The nanobody in this study covers a mostly helical surface, where exposed leucine, isoleucine and methionine side chains lie among charged and polar groups, next to a short loop. That surface belongs to the omega subunit of DNA-directed RNA polymerase from Planctomycetota.

Target sequence: MEELKEEYIINKVGGRFKLSTLIQKRLVALNAGSRPLVTIASENKMEIVLEEIKQDKIHLDMSNEVRITGEGEGGQFFDDFGGDL

Starting nanobody (VHH) sequence: QVQLVESGGGPVEAGGSLRLSCAASGRTDSIEAMAWFRQAPGKEREFLSVLRWSDGSTSIADSVKGRFTMSRDPAKITVYLQMNGLKPEDTAVYYCAAARIYLSFLPGLLELYADWGQGTQVTVSS

Residues are numbered sequentially along each chain, without an antibody numbering scheme. Every structure and every effect on binding here comes from computer prediction, and none is measured. Each variant is made from the working design, meaning the best so far, and compared with it. Initially this is the starting nanobody, which meets the target through CDR3, its third binding loop. All mutations are in the nanobody.

What does S54R+S104P do, given that Ser54 in CDR2 has no stable target contact, while Ser104 in CDR3 makes backbone and side-chain hydrogen bonds to the target's Glu6? Predicted affinity falls, and the variant cannot be placed reliably on the target. Proline lacks both a backbone NH and a hydroxyl, so it may break the link to Glu6, although the arginine could contribute.

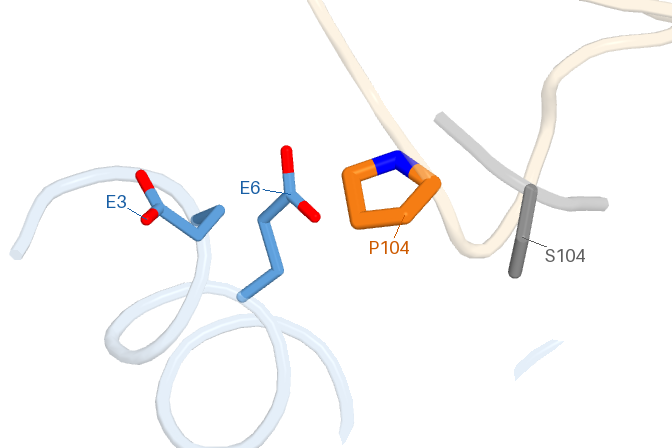
S104P beside target Glu3 and Glu6, with the old side chain gray, the new one orange and target residues blue. Throughout, dashed lines are the polar contacts of just the one model drawn; a bond that most other predictions lack is treated as absent in the text.

How does E32H+E111K fare, when Glu32 in CDR1 has no regular partner and Glu111 lies against target Leu27 and hydrogen-bonds to target Asn31? It scores below the working design, with an uncertain binding position. Lysine reverses the charge and cannot accept a hydrogen bond from Asn31, which may matter, but neither mutation is tested alone.

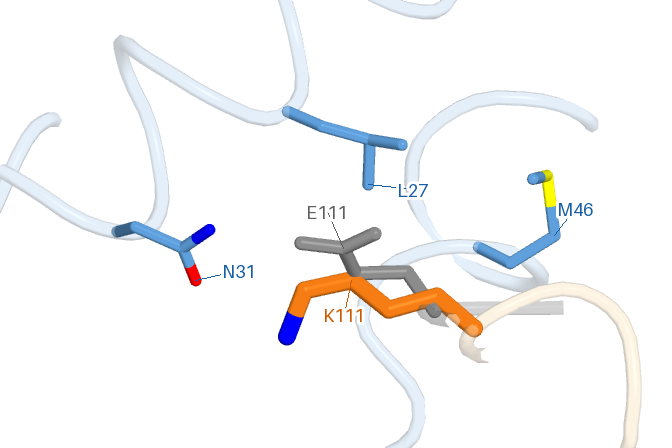
E111K with target Leu27, Asn31 and Met46.

Leu106 rests on the target's Ser20 and Ile23, and Tyr113 just grazes its Asn44. What follows from L106D+Y113K? Predicted affinity falls sharply, and no dependable complex emerges. Aspartate beside Ile23 would put a charge against a nonpolar surface, a plausible cost, though replacing the tyrosine may also hurt.

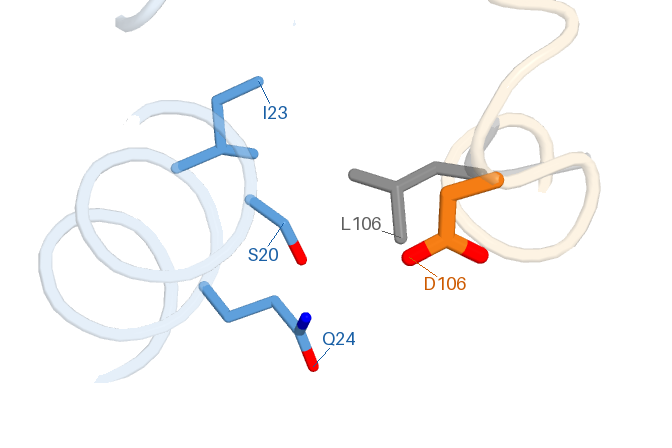
L106D, overlaid on the earlier design's pose, with target Ser20, Ile23 and Gln24.

Arg100 hydrogen-bonds to target Ser42 and forms a salt bridge with target Glu47, while Leu112 leans on target Met46. What is expected of R100G+L112R? The pair is expected to hurt, and its contacts are unresolved. Glycine cannot replace arginine's polar interactions, and a new charge may sit poorly beside methionine. Either could explain the decline.

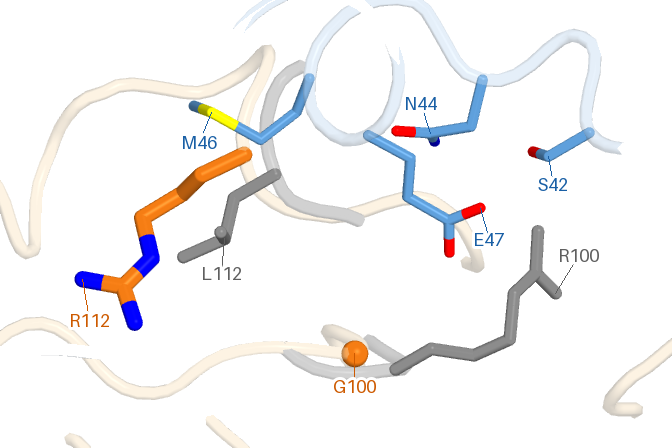
R100G+L112R with target Ser42, Asn44, Met46 and Glu47.

What if E111F+L112F puts aromatic rings where Glu111 meets the target's Leu27 and Asn31 and Leu112 meets its Met46? The variant scores far below the working design and finds no convincing placement. Phenylalanine cannot keep the side-chain hydrogen bond to Asn31, and adjacent rings may be too bulky even for a partly nonpolar patch.

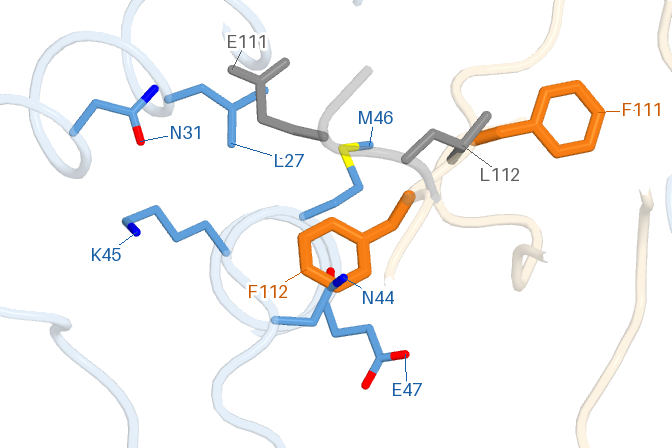
E111F+L112F among target residues including Leu27, Asn31 and Met46.

Phe105 nestles against the target's Glu6, Ile10, Arg16, Leu19 and Ser20. How does F105I compare? Predicted affinity is about unchanged, so the mutation is not kept. Ile105 retains Arg16, Leu19 and Ser20, loses Ile10, and makes a backbone hydrogen bond to Glu6. The nanobody's Leu103 also reaches target Glu6, and its Leu106 reaches target Gln24. These gains may offset the loss of the ring.

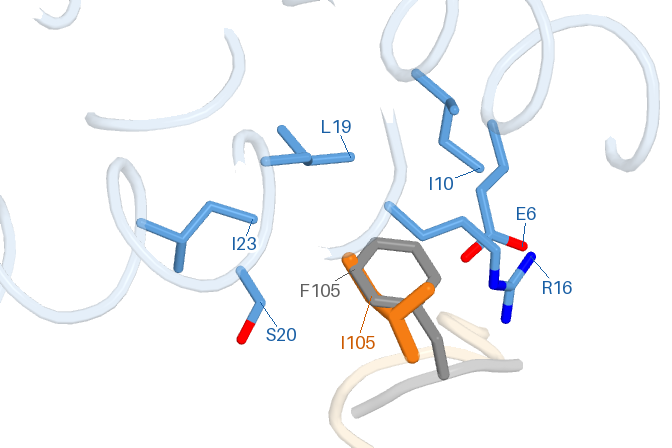
F105I with target Glu6, Ile10, Arg16, Leu19, Ser20 and Ile23.

What happens with S104G+A114F, where Ser104 hydrogen-bonds to target Glu6 and Ala114 only brushes target Asn44? Predicted affinity falls, leaving the binding geometry unclear. Glycine removes the hydroxyl and may loosen the loop, but the much larger side chain at 114 could equally be responsible.

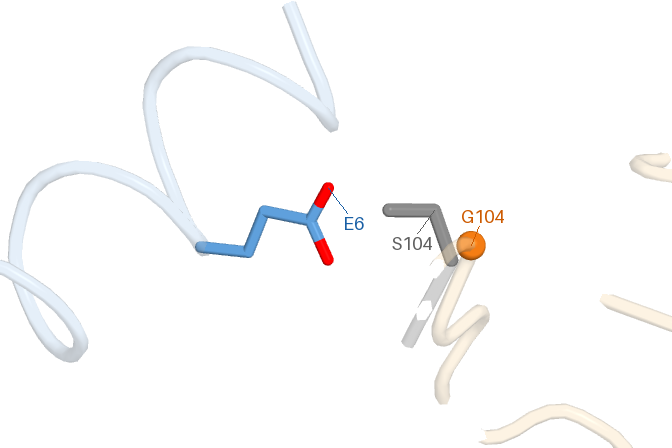
S104G, superimposed on the earlier design's pose, beside target Glu6.

How does F105V change things, with valine taking the place of the ring that touches the target's Glu6, Ile10, Arg16, Leu19 and Ser20? It scores about level with the working design, which stays as it is. Val105 contacts Arg16 and Leu19 and forms a backbone hydrogen bond to Glu6. Again, nanobody Leu103 gains target Glu6 and nanobody Leu106 gains target Gln24. A smaller, branched nonpolar residue appears sufficient here.

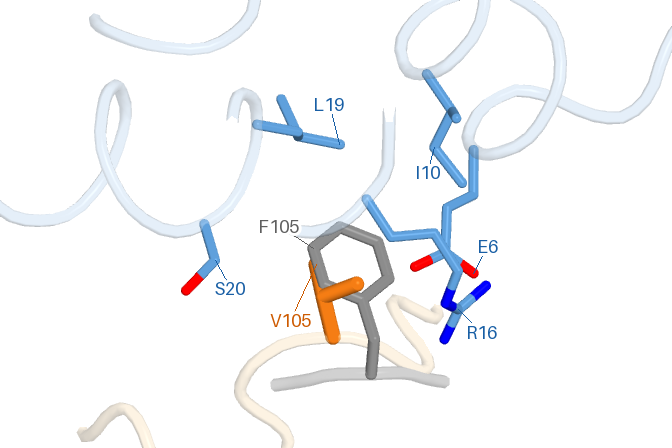
F105V with target Glu6, Ile10, Arg16, Leu19 and Ser20.

Leu103 sits against target Met46. What does moving its branch point with L103I do? Predicted affinity holds roughly steady, and leucine stays. Ile103 contacts target Leu50 instead, suggesting an even trade between nonpolar partners on the same helix.

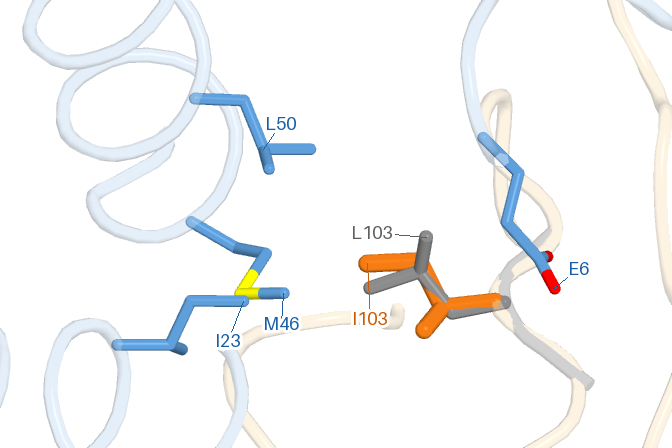
L103I with target Glu6, Ile23, Met46 and Leu50.

What is the effect of F105P+Y113F, which alters both Phe105, in the target patch around Arg16 and Leu19, and Tyr113, at the fringe of target Asn44? It is expected to hurt greatly, and no trustworthy arrangement is found. Since isoleucine and valine are tolerated at 105, loss of the aromatic ring alone is an unlikely cause. Proline's constrained backbone or the missing tyrosine hydroxyl could be to blame.

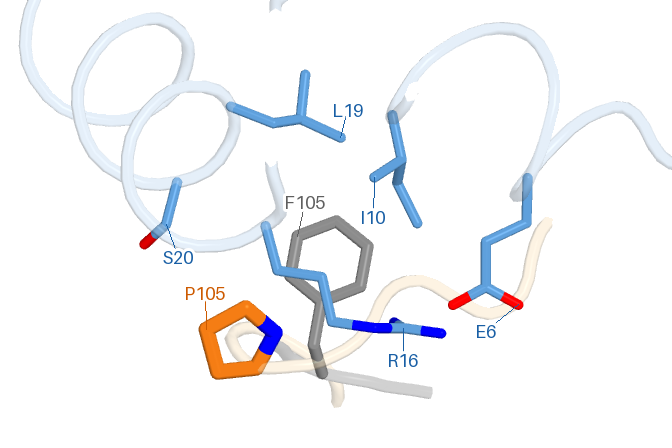
F105P with target Glu6, Ile10, Arg16, Leu19 and Ser20.

How does R100Y fare, replacing the arginine that bonds to the target's Ser42 and Glu47? It scores below the working design, without a well-defined interface. Tyrosine can form hydrogen bonds but has no positive charge, which points to the salt bridge with Glu47 as valuable.

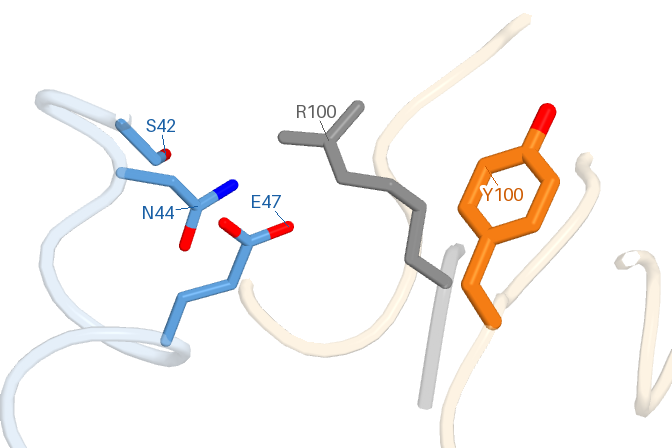
R100Y with target Ser42, Asn44 and Glu47.

What does F105E do where phenylalanine contacts the target's Glu6, Ile10, Arg16, Leu19 and Ser20? Predicted affinity falls, and the nanobody has no clear resting place. Although Arg16 offers an opposite charge, glutamate would also approach acidic Glu6 and nonpolar Leu19. Together with the isoleucine and valine results, this suggests a preference for a hydrophobic side chain.

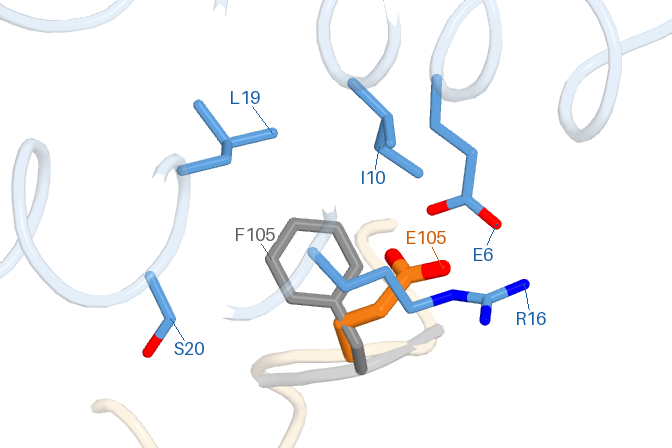
F105E, laid over the earlier design's pose, with target Glu6, Ile10, Arg16, Leu19 and Ser20.

Tyr113 makes only glancing contact with target Asn44. What comes of Y113L? The mutation is expected to hurt, and the modelled complex is unreliable. So slight a contact does not explain the result; perhaps tyrosine helps support the shape of CDR3.

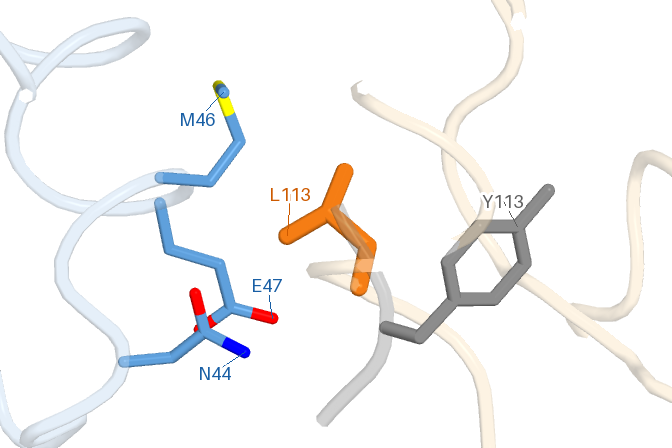
Y113L with target Asn44, Met46 and Glu47.

Where does S54D+Y113H land, with Ser54 lacking a consistent partner and Tyr113 skimming target Asn44? It scores below the working design, with no settled orientation. The contacts again offer little explanation. A need for tyrosine at 113 would fit, but an effect of the aspartate cannot be excluded.

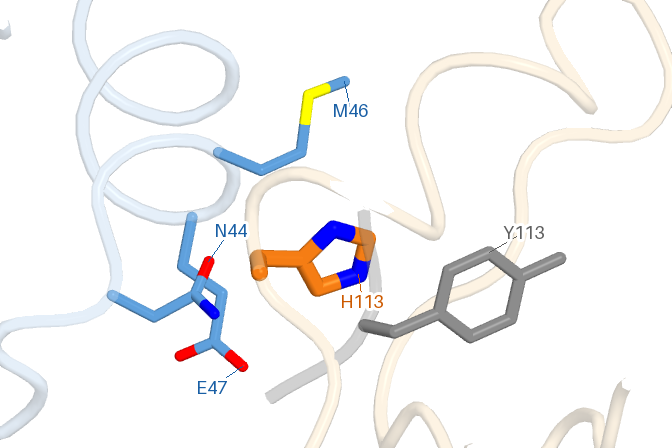
Y113H, overlaid on the earlier design's pose, with target Asn44, Met46 and Glu47.

Tyr102 lightly touches target Glu6, the residue to which Ser104 hydrogen-bonds. What does Y102I+S104R bring? Predicted affinity falls, and the new contacts cannot be assigned. Arginine might attract glutamate, yet it may be too long to reproduce serine's close fit. The change at 102 may also contribute.

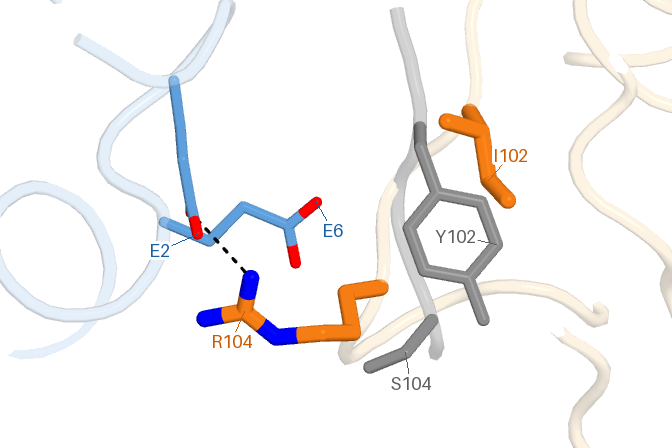
Y102I+S104R with target Glu2 and Glu6.

What about R100L, which puts a nonpolar side chain where arginine engages the target's Ser42 and Glu47? It is expected to hurt, and its placement remains doubtful. Like glycine and tyrosine, leucine cannot form the salt bridge, supporting the inference that this site favors a positive charge.

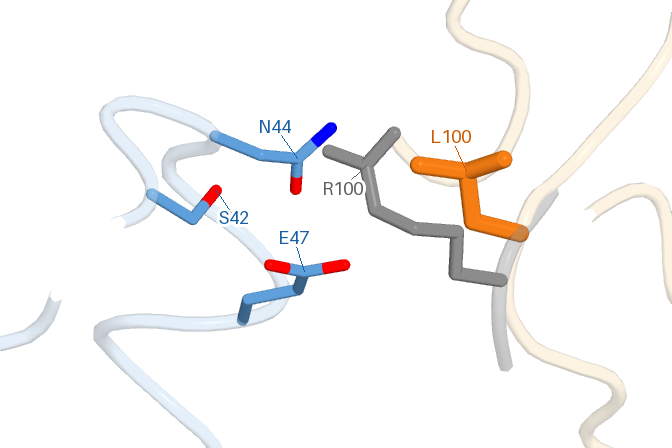
R100L with target Ser42, Asn44 and Glu47.

Phe105 lies against the target's Glu6, Ile10, Arg16, Leu19 and Ser20, whereas Pro107 has no lasting target contact. How does F105I+P107V fare? Predicted affinity rises, and this variant becomes the working design. Ile105 contacts Arg16, Leu19 and Ser20 and makes a backbone hydrogen bond to Glu6, while Val107 also lacks a stable partner. Nanobody Leu103 gains the target's Glu6 and Leu50, and nanobody Leu106 gains its Gln24, but nanobody Leu109 leaves its Leu27. Because F105I alone is neutral, P107V appears to make the difference, at least alongside isoleucine. Removing proline may let the loop settle more favorably.

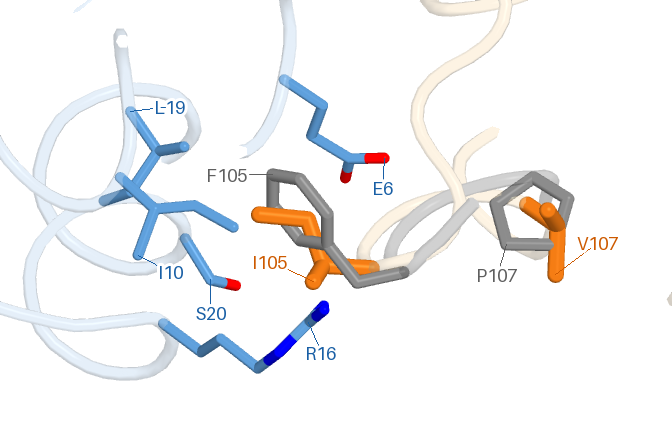
F105I+P107V with target Glu6, Ile10, Arg16, Leu19 and Ser20.

In this working design, Leu106 touches the target's Ser20, Ile23 and Gln24. What results from L106G? It scores above the working design and is carried forward. Gly106 has no persistent target contact, and the gains lie elsewhere. Nanobody Leu109 meets target Met46, nanobody Glu111 makes a backbone hydrogen bond to target Asn44, and nanobody Arg100 picks up the bond to target Ser42 also seen at the start. Glycine's small size and backbone freedom may allow a better overall fit, without introducing a charge as aspartate does.

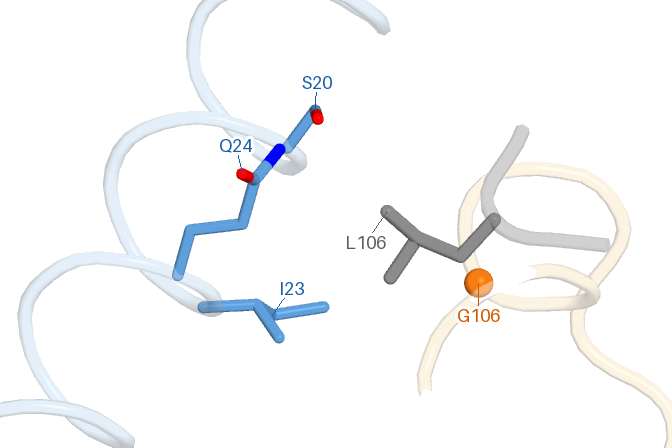
L106G with target Ser20, Ile23 and Gln24.

Leu112 presses against target Met46. What does L112T do? Predicted affinity rises, and the mutation is kept. Thr112 only skims the target's Asn44 and Met46, but nanobody Ile101 now contacts Met46 while leaving target Leu50, and nanobody Glu111 gains target Lys45. Nanobody Ile105 loses its backbone bond to target Glu6 and its contact with target Arg16. A smaller residue at 112 may let the loop shift, though these mixed changes do not clearly explain the improvement.

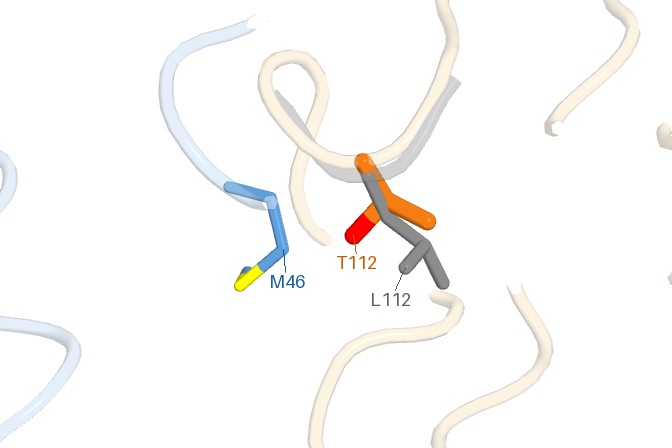
L112T beside target Met46.

The best design overall carries F105I+L106G+P107V+L112T. Its predicted affinity is far above that of the starting nanobody, and its interface is modelled with confidence.

Final sequence: QVQLVESGGGPVEAGGSLRLSCAASGRTDSIEAMAWFRQAPGKEREFLSVLRWSDGSTSIADSVKGRFTMSRDPAKITVYLQMNGLKPEDTAVYYCAAARIYLSIGVGLLETYADWGQGTQVTVSS

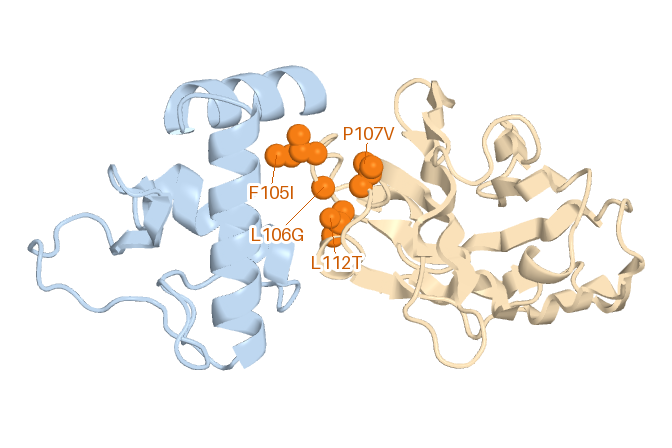
The whole final complex, with the target pale blue, the nanobody pale orange and side chains that differ from the start as orange spheres.

The predictions favor a binder that meets this target's glutamates with suitable polar partners. The nanobody's Arg100 pairs with target Glu47 and Ser42, and its small Ser104 hydrogen-bonds to target Glu6 and Arg16. Its Glu111 bonds to the target's Asn31 and Asn44 while lying against Leu27 and Lys45. Outside CDR3, nanobody Arg52 forms a salt bridge with target Glu3, and nanobody Glu32 sits near the like charge of target Glu2, though neither is tested alone.

For nonpolar contact, the favored design uses medium-sized aliphatic side chains: Ile101 and Leu109 on target Met46, Leu103 on target Leu50, and Ile105 on target Leu19. Phenylalanine and valine score about as well as isoleucine at 105 in the starting loop. The predictions also favor keeping Tyr113, which ends with a backbone hydrogen bond to target Asn44, and having Gly106, Val107 and Thr112, which hardly touch the target but probably help their neighbors fit.

They argue against removing the positive charge at 100, adding a negative one at 105, or replacing Tyr113. Less certainly, because the evidence comes from paired mutations, they disfavor replacing Ser104 or Glu111, and placing proline at 105, aspartate at 106 or a bulky residue at 112.